Mutations in a helical minibinder directed at a transcriptional regulator

The starting design was a three-helix minibinder that lay against a largely helical, hydrophobic surface of its target, a transcriptional regulator. All structures and binding outcomes described here were computed, and none was tested by experiment.

Target sequence: MQVPLYQAKAEFFRMLGHPARIRVLELLQHGPVPVRDLLADIEIEPSSLSQQLAVLRRAGIVVSTREGSTVKYELAGGDVAELLRSARRILTELLAGRNQLLAELQQTDISPPRGRAAASPSAGSGHRTV

Starting binder sequence: SPVEREREALVEGFQIGLLGLLIMGAAVRSEGDMRDLEDAVDAHFAGFFDQARDFLRRNNIPVSDEQIREALQELKEAFWRVVRRRAAQ

Predicted complex (target, then binder):
């Protein structure tokens, strides 16, 4: 009997949720990186890194190329890395109370309002009040 | 600080979940798969809403539920843009 998707999903995230994948994407931002350099920076077992890279490759997030005896990895596109960076930035600021939208609204509240539009009378009808 | 470490762990956990959802999205083959992905996305974002609200309340950080919701809606829309772009390729 197959487990429900919800239960399999929870186990999937726990088993495959690894900071190494986020770090791999950060390292690849500047172009192709040899596997040996990923291993040196991330400091995990080679078989574990190979498994993480395989998952990312099958999902179309990274690609690999072989040049002689060297294997290099690079982003298949920047959209995933950009999404993850935006999530980190937005949520870190939110959870610190520094949401960009809040900061912009607070700056507006500090400046005197130029509330001219609220004083404009309604044209056309004296009855149309709600 | 312990507060900063918890914040970092919450954000990292969200990123890991988001990556898992992208991996699921790459495996979608049917409308049933798409409905499952939609449910998983909604569950992930709702779960994080609760975690963020609890963290903010425990630490007396003045962020409203609406502000949390707005930030998460922006990220959910960005997630779906990535999924749709990749489906069109």
């Amino acid at each position: 009997m197959q487990v429900p998707l919800y239960q399999a999903k929870a186990e999937f995230f726990r088993m495959l949720g690894h900071p190494a994948r986020i770090r791999v994407l950060e390292l690849l931002q500047h172009g192709p990186v040899p596997v040996r350099d990923l291993l040196a920076d991330i400091e995990i077992e080679p078989s574990s890194l190979s498994q993480q890279l395989a998952v990312l490759r099958r999902a179309g997030i990274v690609v690999s190329t072989r040049e002689g005896s060297t294997v290099k990895y690079e982003l298949a596109g920047g959209d995933v890395a950009e999404l993850l960076r935006s999530a980190r930035r937005i949520l870190t600021e939110l959870l610190a109370g520094r949401n960009q939208l809040l900061a912009e609204l607070q700056q507006t509240d500090i400046s005197p309002p130029r509330g001219r539009a609220a004083a404009s009378p309604s044209a056309g009808s004296g009855h149309r009040t709600v | 600080s312990p507060v900063e470490r918890e914040r970092e762990a919450l954000v990292e956990g969200f990123q890991i979940g988001l990556l898992g959802l992208l991996i699921m999205g790459a495996a979608v083959r049917s409308e049933g798969d798409m409905r499952d992905l939609e449910d998983a996305v909604d569950a992930h974002f709702a779960g994080f809403f609760d975690q963020a609200r609890d963290f903010l309340r425990r630490n007396n950080i003045p962020v409203s539920d609406e502000q949390i919701r707005e930030a998460l809606q922006e990220l959910k829309e960005a997630f779906w843009r990535v999924v749709r772009r990749r489906a069109a390729q």

The binder's first helix supplied much of the interface. Its Val11, Phe14, Leu18 and Leu22 followed the target helix bearing Leu83, Leu84 and Leu91, while Gln15 hydrogen-bonded to target Arg88 and the backbone of target Leu84. Binder Leu19 and Ile23 reached the region around target Leu56 and Ala59. The second and third helices covered target Leu91, Leu94 and Leu95, and binder Arg85 and Arg86 formed salt bridges with target Asp79. Each trial mutated the incumbent, the best binder so far, and was compared with it.

In trial 1, Leu21 to Phe in the first helix was predicted to disfavor binding. The leucine had no persistent target contact, and the ring only grazed target Phe13. Binder Leu19 gained target Ile61 but lost Arg21, and binder Leu22 lost target Val80, suggesting that the added bulk disturbed its neighbors for little return.

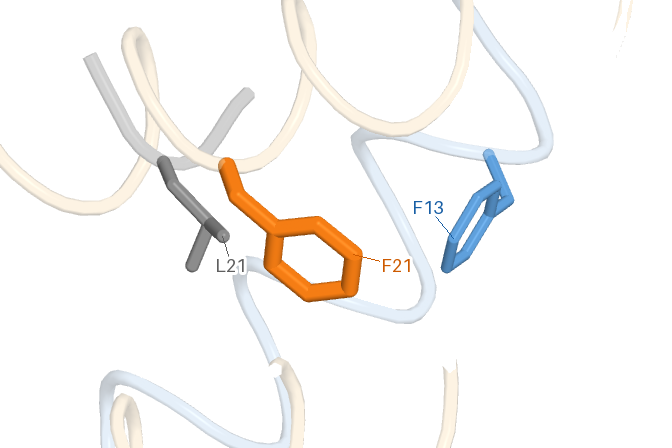
Leu21 to Phe beside target Phe13, with the old side chain gray, the new one orange and target residues blue. Only one of the repeated predictions is pictured each time, with dashes for its possible hydrogen bonds; some don't hold up in repeat predictions, and the text doesn't count them.

In trial 2, Leu18 to Lys was expected to render the binder far less potent than the incumbent. This first-helix leucine had rested against target Leu83 and Leu84, and the variant could not be placed reliably on the target. The likely cause was the cost of burying a charge among nonpolar side chains.

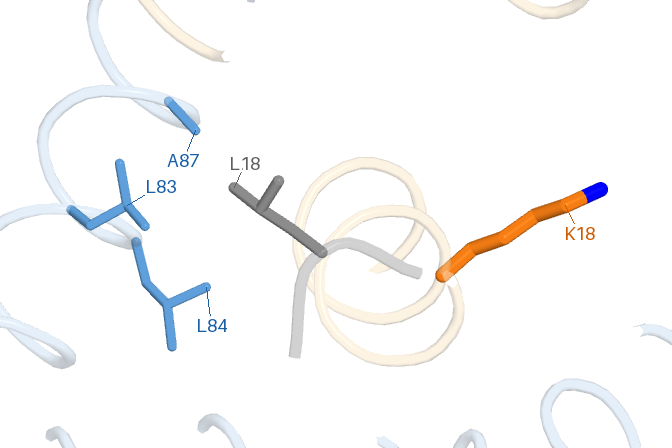
Leu18 to Lys, overlaid on the earlier pose, with target Leu83, Leu84 and Ala87.

With Asp33 to Glu in trial 3, the incumbent was outperformed in predicted binding, and the mutation was kept. Neither side chain made lasting contact with the target from this second-helix position, although binder Leu19 gained target Leu84. Glutamate suits helices better than aspartate and may have steadied the fold, but the contacts gave no direct explanation.

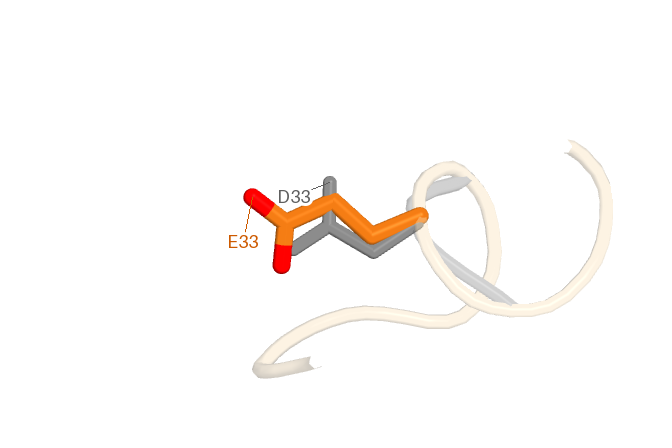
Asp33 to Glu, with no target residue near enough to draw.

In trial 4, Ile16 to Glu, Ala78 to Val and Val82 to Phe together disfavored binding in the prediction. In the first helix, Glu16 kept target Pro19 and reached Ile22, which binder Gln15 lost. In the third, Val78 settled against target Leu83, while Phe82 lost that leucine and kept only Asp79. A carboxylate beside nonpolar residues or an oversized ring could each have been responsible.

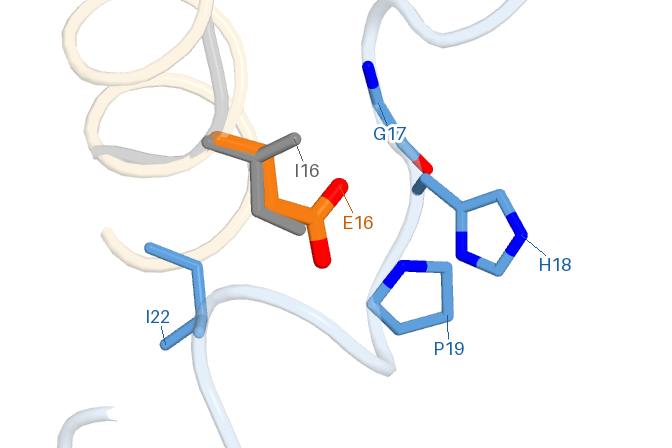
Ile16 to Glu with target Gly17, His18, Pro19 and Ile22.

In trial 5, Glu12 to Thr was predicted to make the binder much less potent. The first-helix glutamate had only brushed target Arg88, whereas threonine met target Ile22 and hydrogen-bonded to Glu26 and Arg88. However, binder Gln15 and Leu19 both lost target Ile22, and Leu19 also lost Leu56. The short, branched side chain may have won its own contacts at the expense of the helix's overall fit.

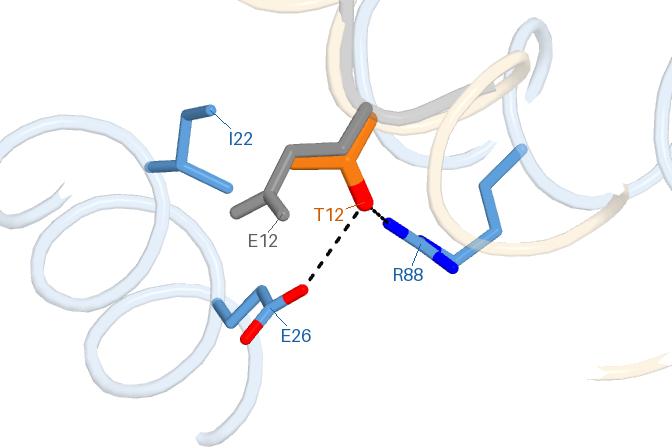
Glu12 to Thr with target Ile22, Glu26 and Arg88.

After Gly25 to Ala in trial 6, the incumbent was about matched in computed binding and stayed in place. Neither residue engaged the target from this first-helix site. Alanine usually stabilizes a helix relative to glycine, but neither that nor new packing between binder Arg86 and target Asp79 brought a clear benefit.

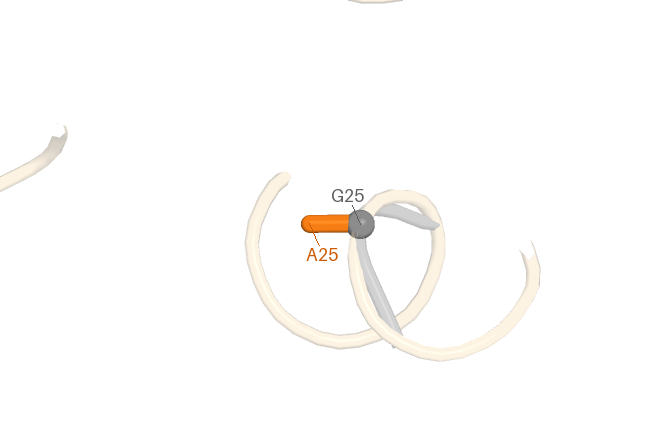
Gly25 to Ala, with no target residue within drawing range.

In trial 7, Gln15 to Leu, Leu19 to Phe and Phe79 to Leu, all within the binding region, were predicted to disfavor binding strongly. Leu15 touched target Ala87 and Arg88 but could not make the glutamine's hydrogen bonds. Leu19 had nestled among target Arg21, Ile22, Leu25, Leu56 and Leu84, and the phenylalanine retained only Leu25. Binder Leu79 still met target Leu83. The pose shifted, plausibly through both the lost polar anchor and the poorly fitting ring.

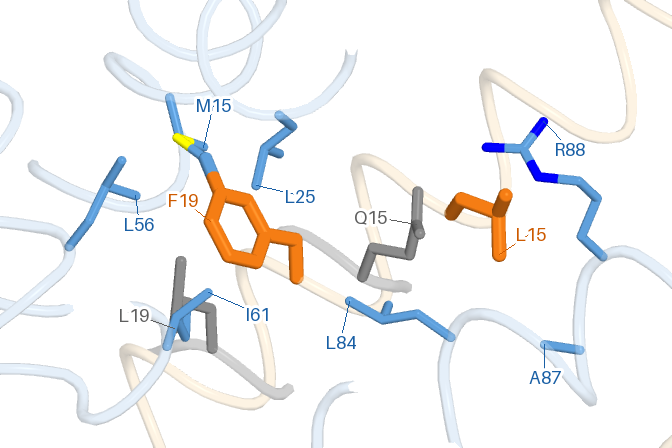
Leu19 to Phe and Gln15 to Leu with target Met15, Leu25, Leu56, Ile61, Leu84, Ala87 and Arg88.

In trial 8, Arg7 to Phe, Ile68 to Trp and Arg85 to Lys left a binder expected to be far less potent. Phe7 lay against target Leu91, Thr92 and Leu95 but gave up the arginine's hydrogen bond to the Leu95 backbone. Trp68 spread from target Leu94 onto Leu91 and Leu95, and Lys85 lost a marginal contact with target Asp79. Binder Leu10 and Leu18 lost target Leu95 and Leu83, respectively, so two large rings may have crowded the same patch.

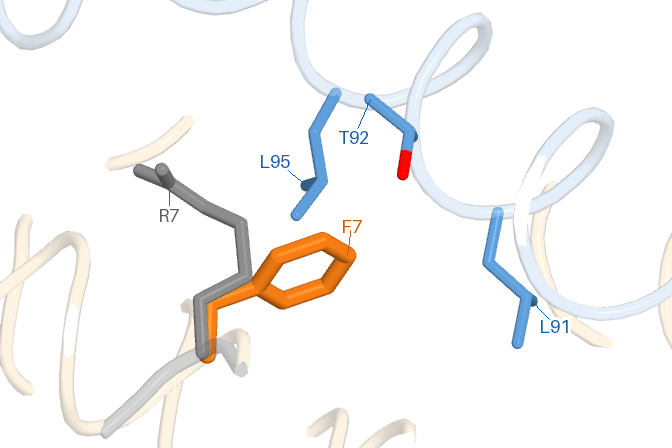
Arg7 to Phe with target Leu91, Thr92 and Leu95.

With Gly20 to Asp, Asp50 to Tyr and Ala87 to Arg in trial 9, the incumbent was surpassed in predicted binding, and all three were carried forward. Asp20 formed a salt bridge with target Arg21 where glycine had offered nothing. Tyr50 in the second helix and Arg87 in the third stayed clear of the target. Binder Arg86 gained a hydrogen bond to the backbone of target Ala76 and packing against Asp79 and Val80. The salt bridge was the most direct explanation, but it was not tested alone.

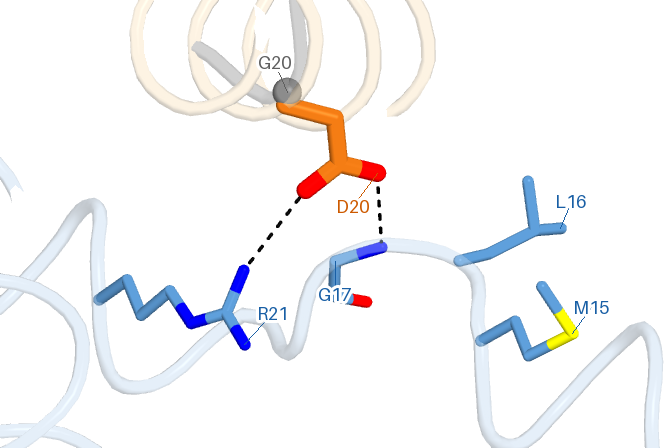
Gly20 to Asp with target Met15, Leu16, Gly17 and Arg21.

In trial 10, Glu12 to Trp, Phe14 to Tyr and Leu56 to Phe were computed to disfavor binding heavily. Trp12 leaned on target Pro19, Tyr14 kept target Leu91 but lost Ala87, and Phe56 added target Leu94 to its contact with Leu95. Binder Leu19 lost target Leu84, and Val63 lost target Leu94. Excess bulk, or a hydroxyl in a nonpolar site, may have spoiled the fit.

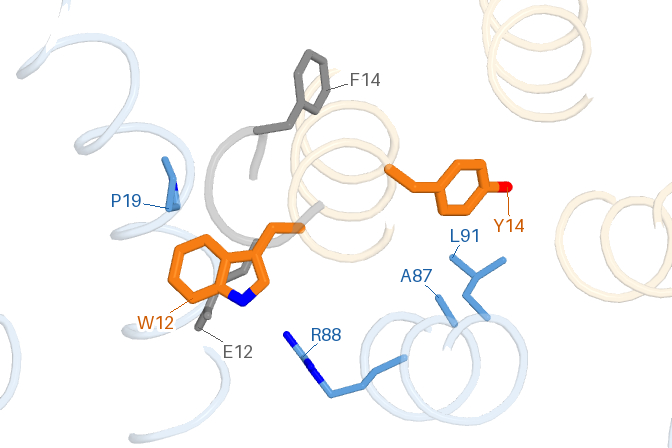
Glu12 to Trp and Phe14 to Tyr with target Pro19, Ala87, Arg88 and Leu91.

In trial 11, Gln15 to Asn left the binder about equally potent in the prediction and was not adopted. The shorter amide lost target Ile22 and Arg88 but still hydrogen-bonded to the backbone of Leu84, while binder Glu12 formed a salt bridge with target Arg88. The backbone bond may have been the more important one, or Glu12 may have compensated.

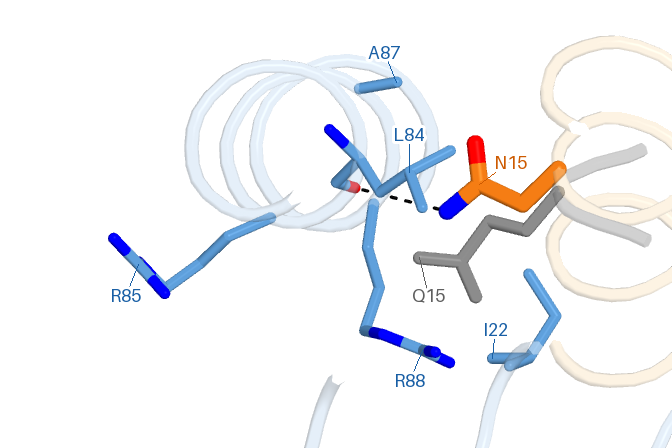
Gln15 to Asn with target Ile22, Leu84, Arg85, Ala87 and Arg88.

With Glu12 to Arg in trial 12, the incumbent was roughly matched in modelled binding and was retained. The glutamate had only skimmed target Pro19. Arginine reached target Ile22 and paired with Glu26 but also approached the like-charged Arg88, so attraction and repulsion may have canceled. A long, flexible side chain of either charge appeared acceptable here.

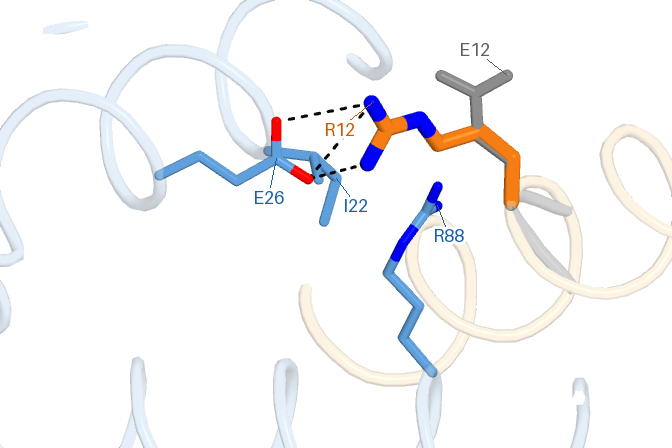
Glu12 to Arg with target Ile22, Glu26 and Arg88.

In trial 13, Leu75 to Ala, Phe79 to Tyr and Arg86 to Tyr, all in the third helix, were predicted to disfavor binding. Alanine was too short to reach target Ala87, Ile90 and Leu91, though Tyr79 kept target Leu83. Tyr86 made only glancing contacts, forfeiting the salt bridge with target Asp79 and the hydrogen bonds to the Gly60 and Ala76 backbone. Either the lost packing or the lost polar network could have caused the decline.

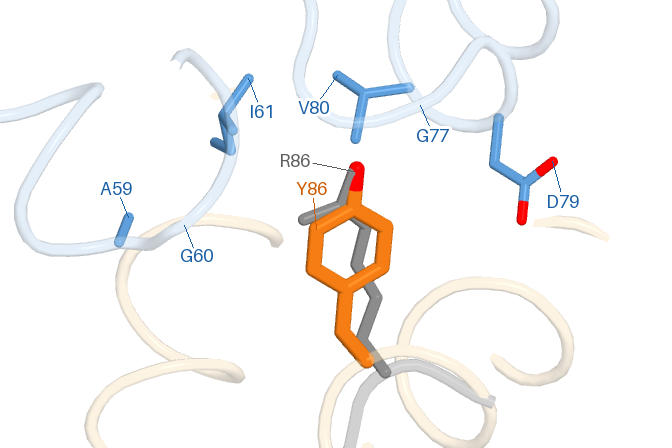
Arg86 to Tyr with target Ala59, Gly60, Ile61, Gly77, Asp79 and Val80.

In trial 14, Leu10 to Arg was expected to leave the binder about as potent as before, and it was not kept. The first-helix contact with target Leu95 disappeared. Binder Arg7, Phe55 and Leu56 also covered that leucine, which probably made the contact dispensable.

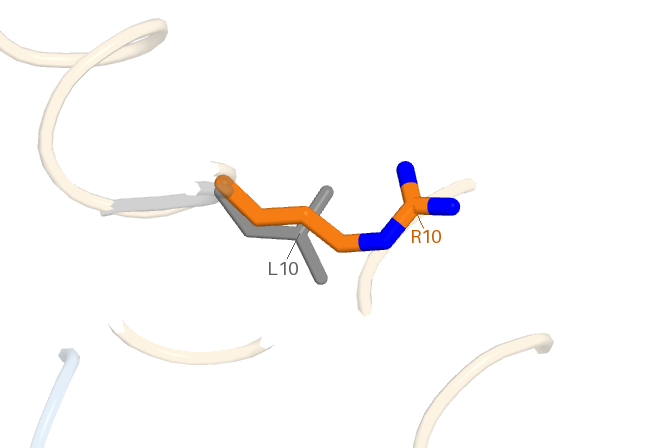
Leu10 to Arg, with no target residue close enough to show.

After Val11 to Pro, Phe14 to Leu and Ala52 to Pro in trial 15, the incumbent was about equaled in predicted binding and remained in place. Pro11 kept target Arg88 and Leu91 and added Leu95, Leu14 retained only target Leu91, and Pro52 reached that same leucine. The pose shifted, and binder Leu18 lost target Leu83. Prolines usually strain helices, but continued nonpolar coverage of target Leu91 may have offset the costs.

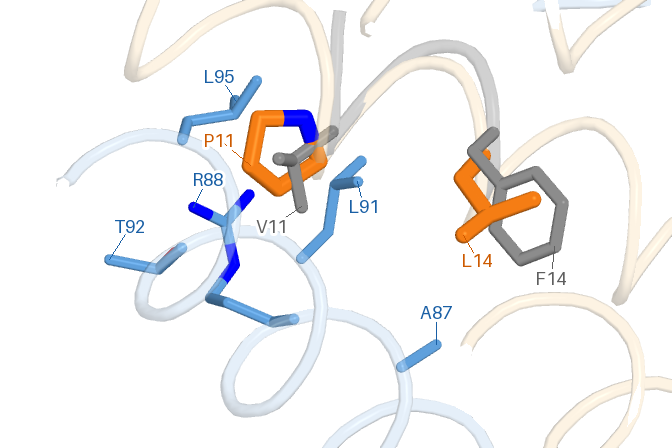
Val11 to Pro and Phe14 to Leu with target Ala87, Arg88, Leu91, Thr92 and Leu95.

In trial 16, Gln15 to Glu, Asp20 to Gly and Glu33 to Asp were predicted to disfavor binding severely. Glu15 formed a salt bridge with target Arg88 but, lacking an amide donor, lost the bond to the Leu84 backbone. Gly20 gave up the salt bridge with target Arg21, and Asp33 touched target Leu5. Because two previously adopted mutations were also reversed, the loss could not be assigned to Glu15 alone.

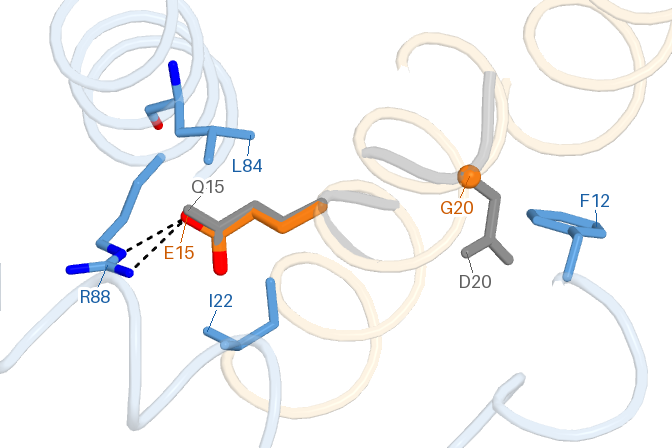
Gln15 to Glu and Asp20 to Gly with target Phe12, Ile22, Leu84 and Arg88.

In trial 17, Ile68 to Tyr gave a binder computed to be about equally potent, and the incumbent stood. Both side chains rested on target Leu94 from the third helix, although binder Leu19 lost target Leu56 and Leu75 lost target Ile90. The site apparently had room for this ring but did not reward it.

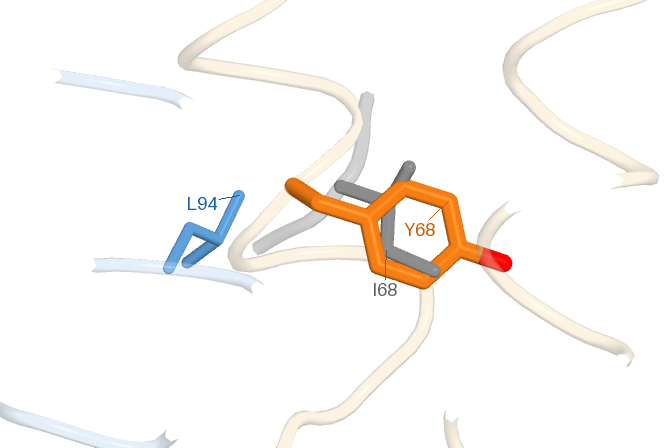
Ile68 to Tyr with target Leu94.

With Arg7 to Lys, Val11 to Ala and Leu75 to Lys in trial 18, the incumbent remained by far the better predicted binder. No dependable pose emerged for the variant. The original residues had together covered the target helix from Ala87 to Ala96. Placing a charge against target Ile90 and Leu91 was a plausible cause, though the smaller Ala11 and the loss of Arg7 may have contributed.

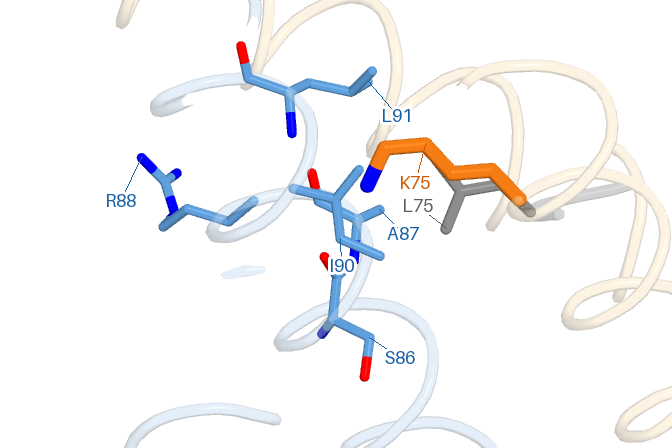
Leu75 to Lys, overlaid on the earlier pose, with target Ser86, Ala87, Arg88, Ile90 and Leu91.

The best design overall came from trial 9 and carried Gly20 to Asp, Asp33 to Glu, Asp50 to Tyr and Ala87 to Arg. It was predicted to bind far better than the starting design, with a confidently modelled interface.

Final binder sequence: SPVEREREALVEGFQIGLLDLLIMGAAVRSEGEMRDLEDAVDAHFAGFFYQARDFLRRNNIPVSDEQIREALQELKEAFWRVVRRRRAQ

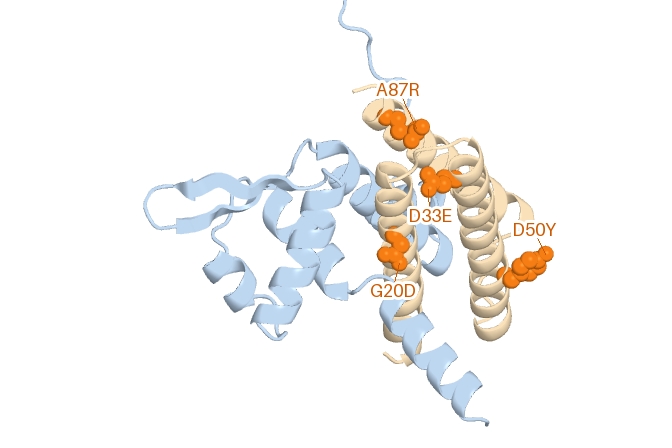
The final complex, with the target pale blue, the binder pale orange and the side chains that differ from the start as orange spheres.

The predictions favored nonpolar coverage of the target helix from Leu83 to Leu95, supplied by binder Val11, Phe14, Leu18, Leu22, Leu75 and Phe79, with Leu19 fitted between target Ile22, Leu56 and Leu84. Around this core they favored an amide at binder position 15 for the target Leu84 backbone, an acid at 20 for target Arg21, and arginines at 7 and 86 for the target Leu95 backbone and Asp79. Much of that evidence came from combined mutations. Binder positions 10, 25 and 68 tolerated some change, and glutamate was preferred to aspartate at 33. The predictions argued against lysine at 18, phenylalanine at 21 and threonine at 12, and less conclusively against shrinking or charging Leu75 or crowding the interface with large rings.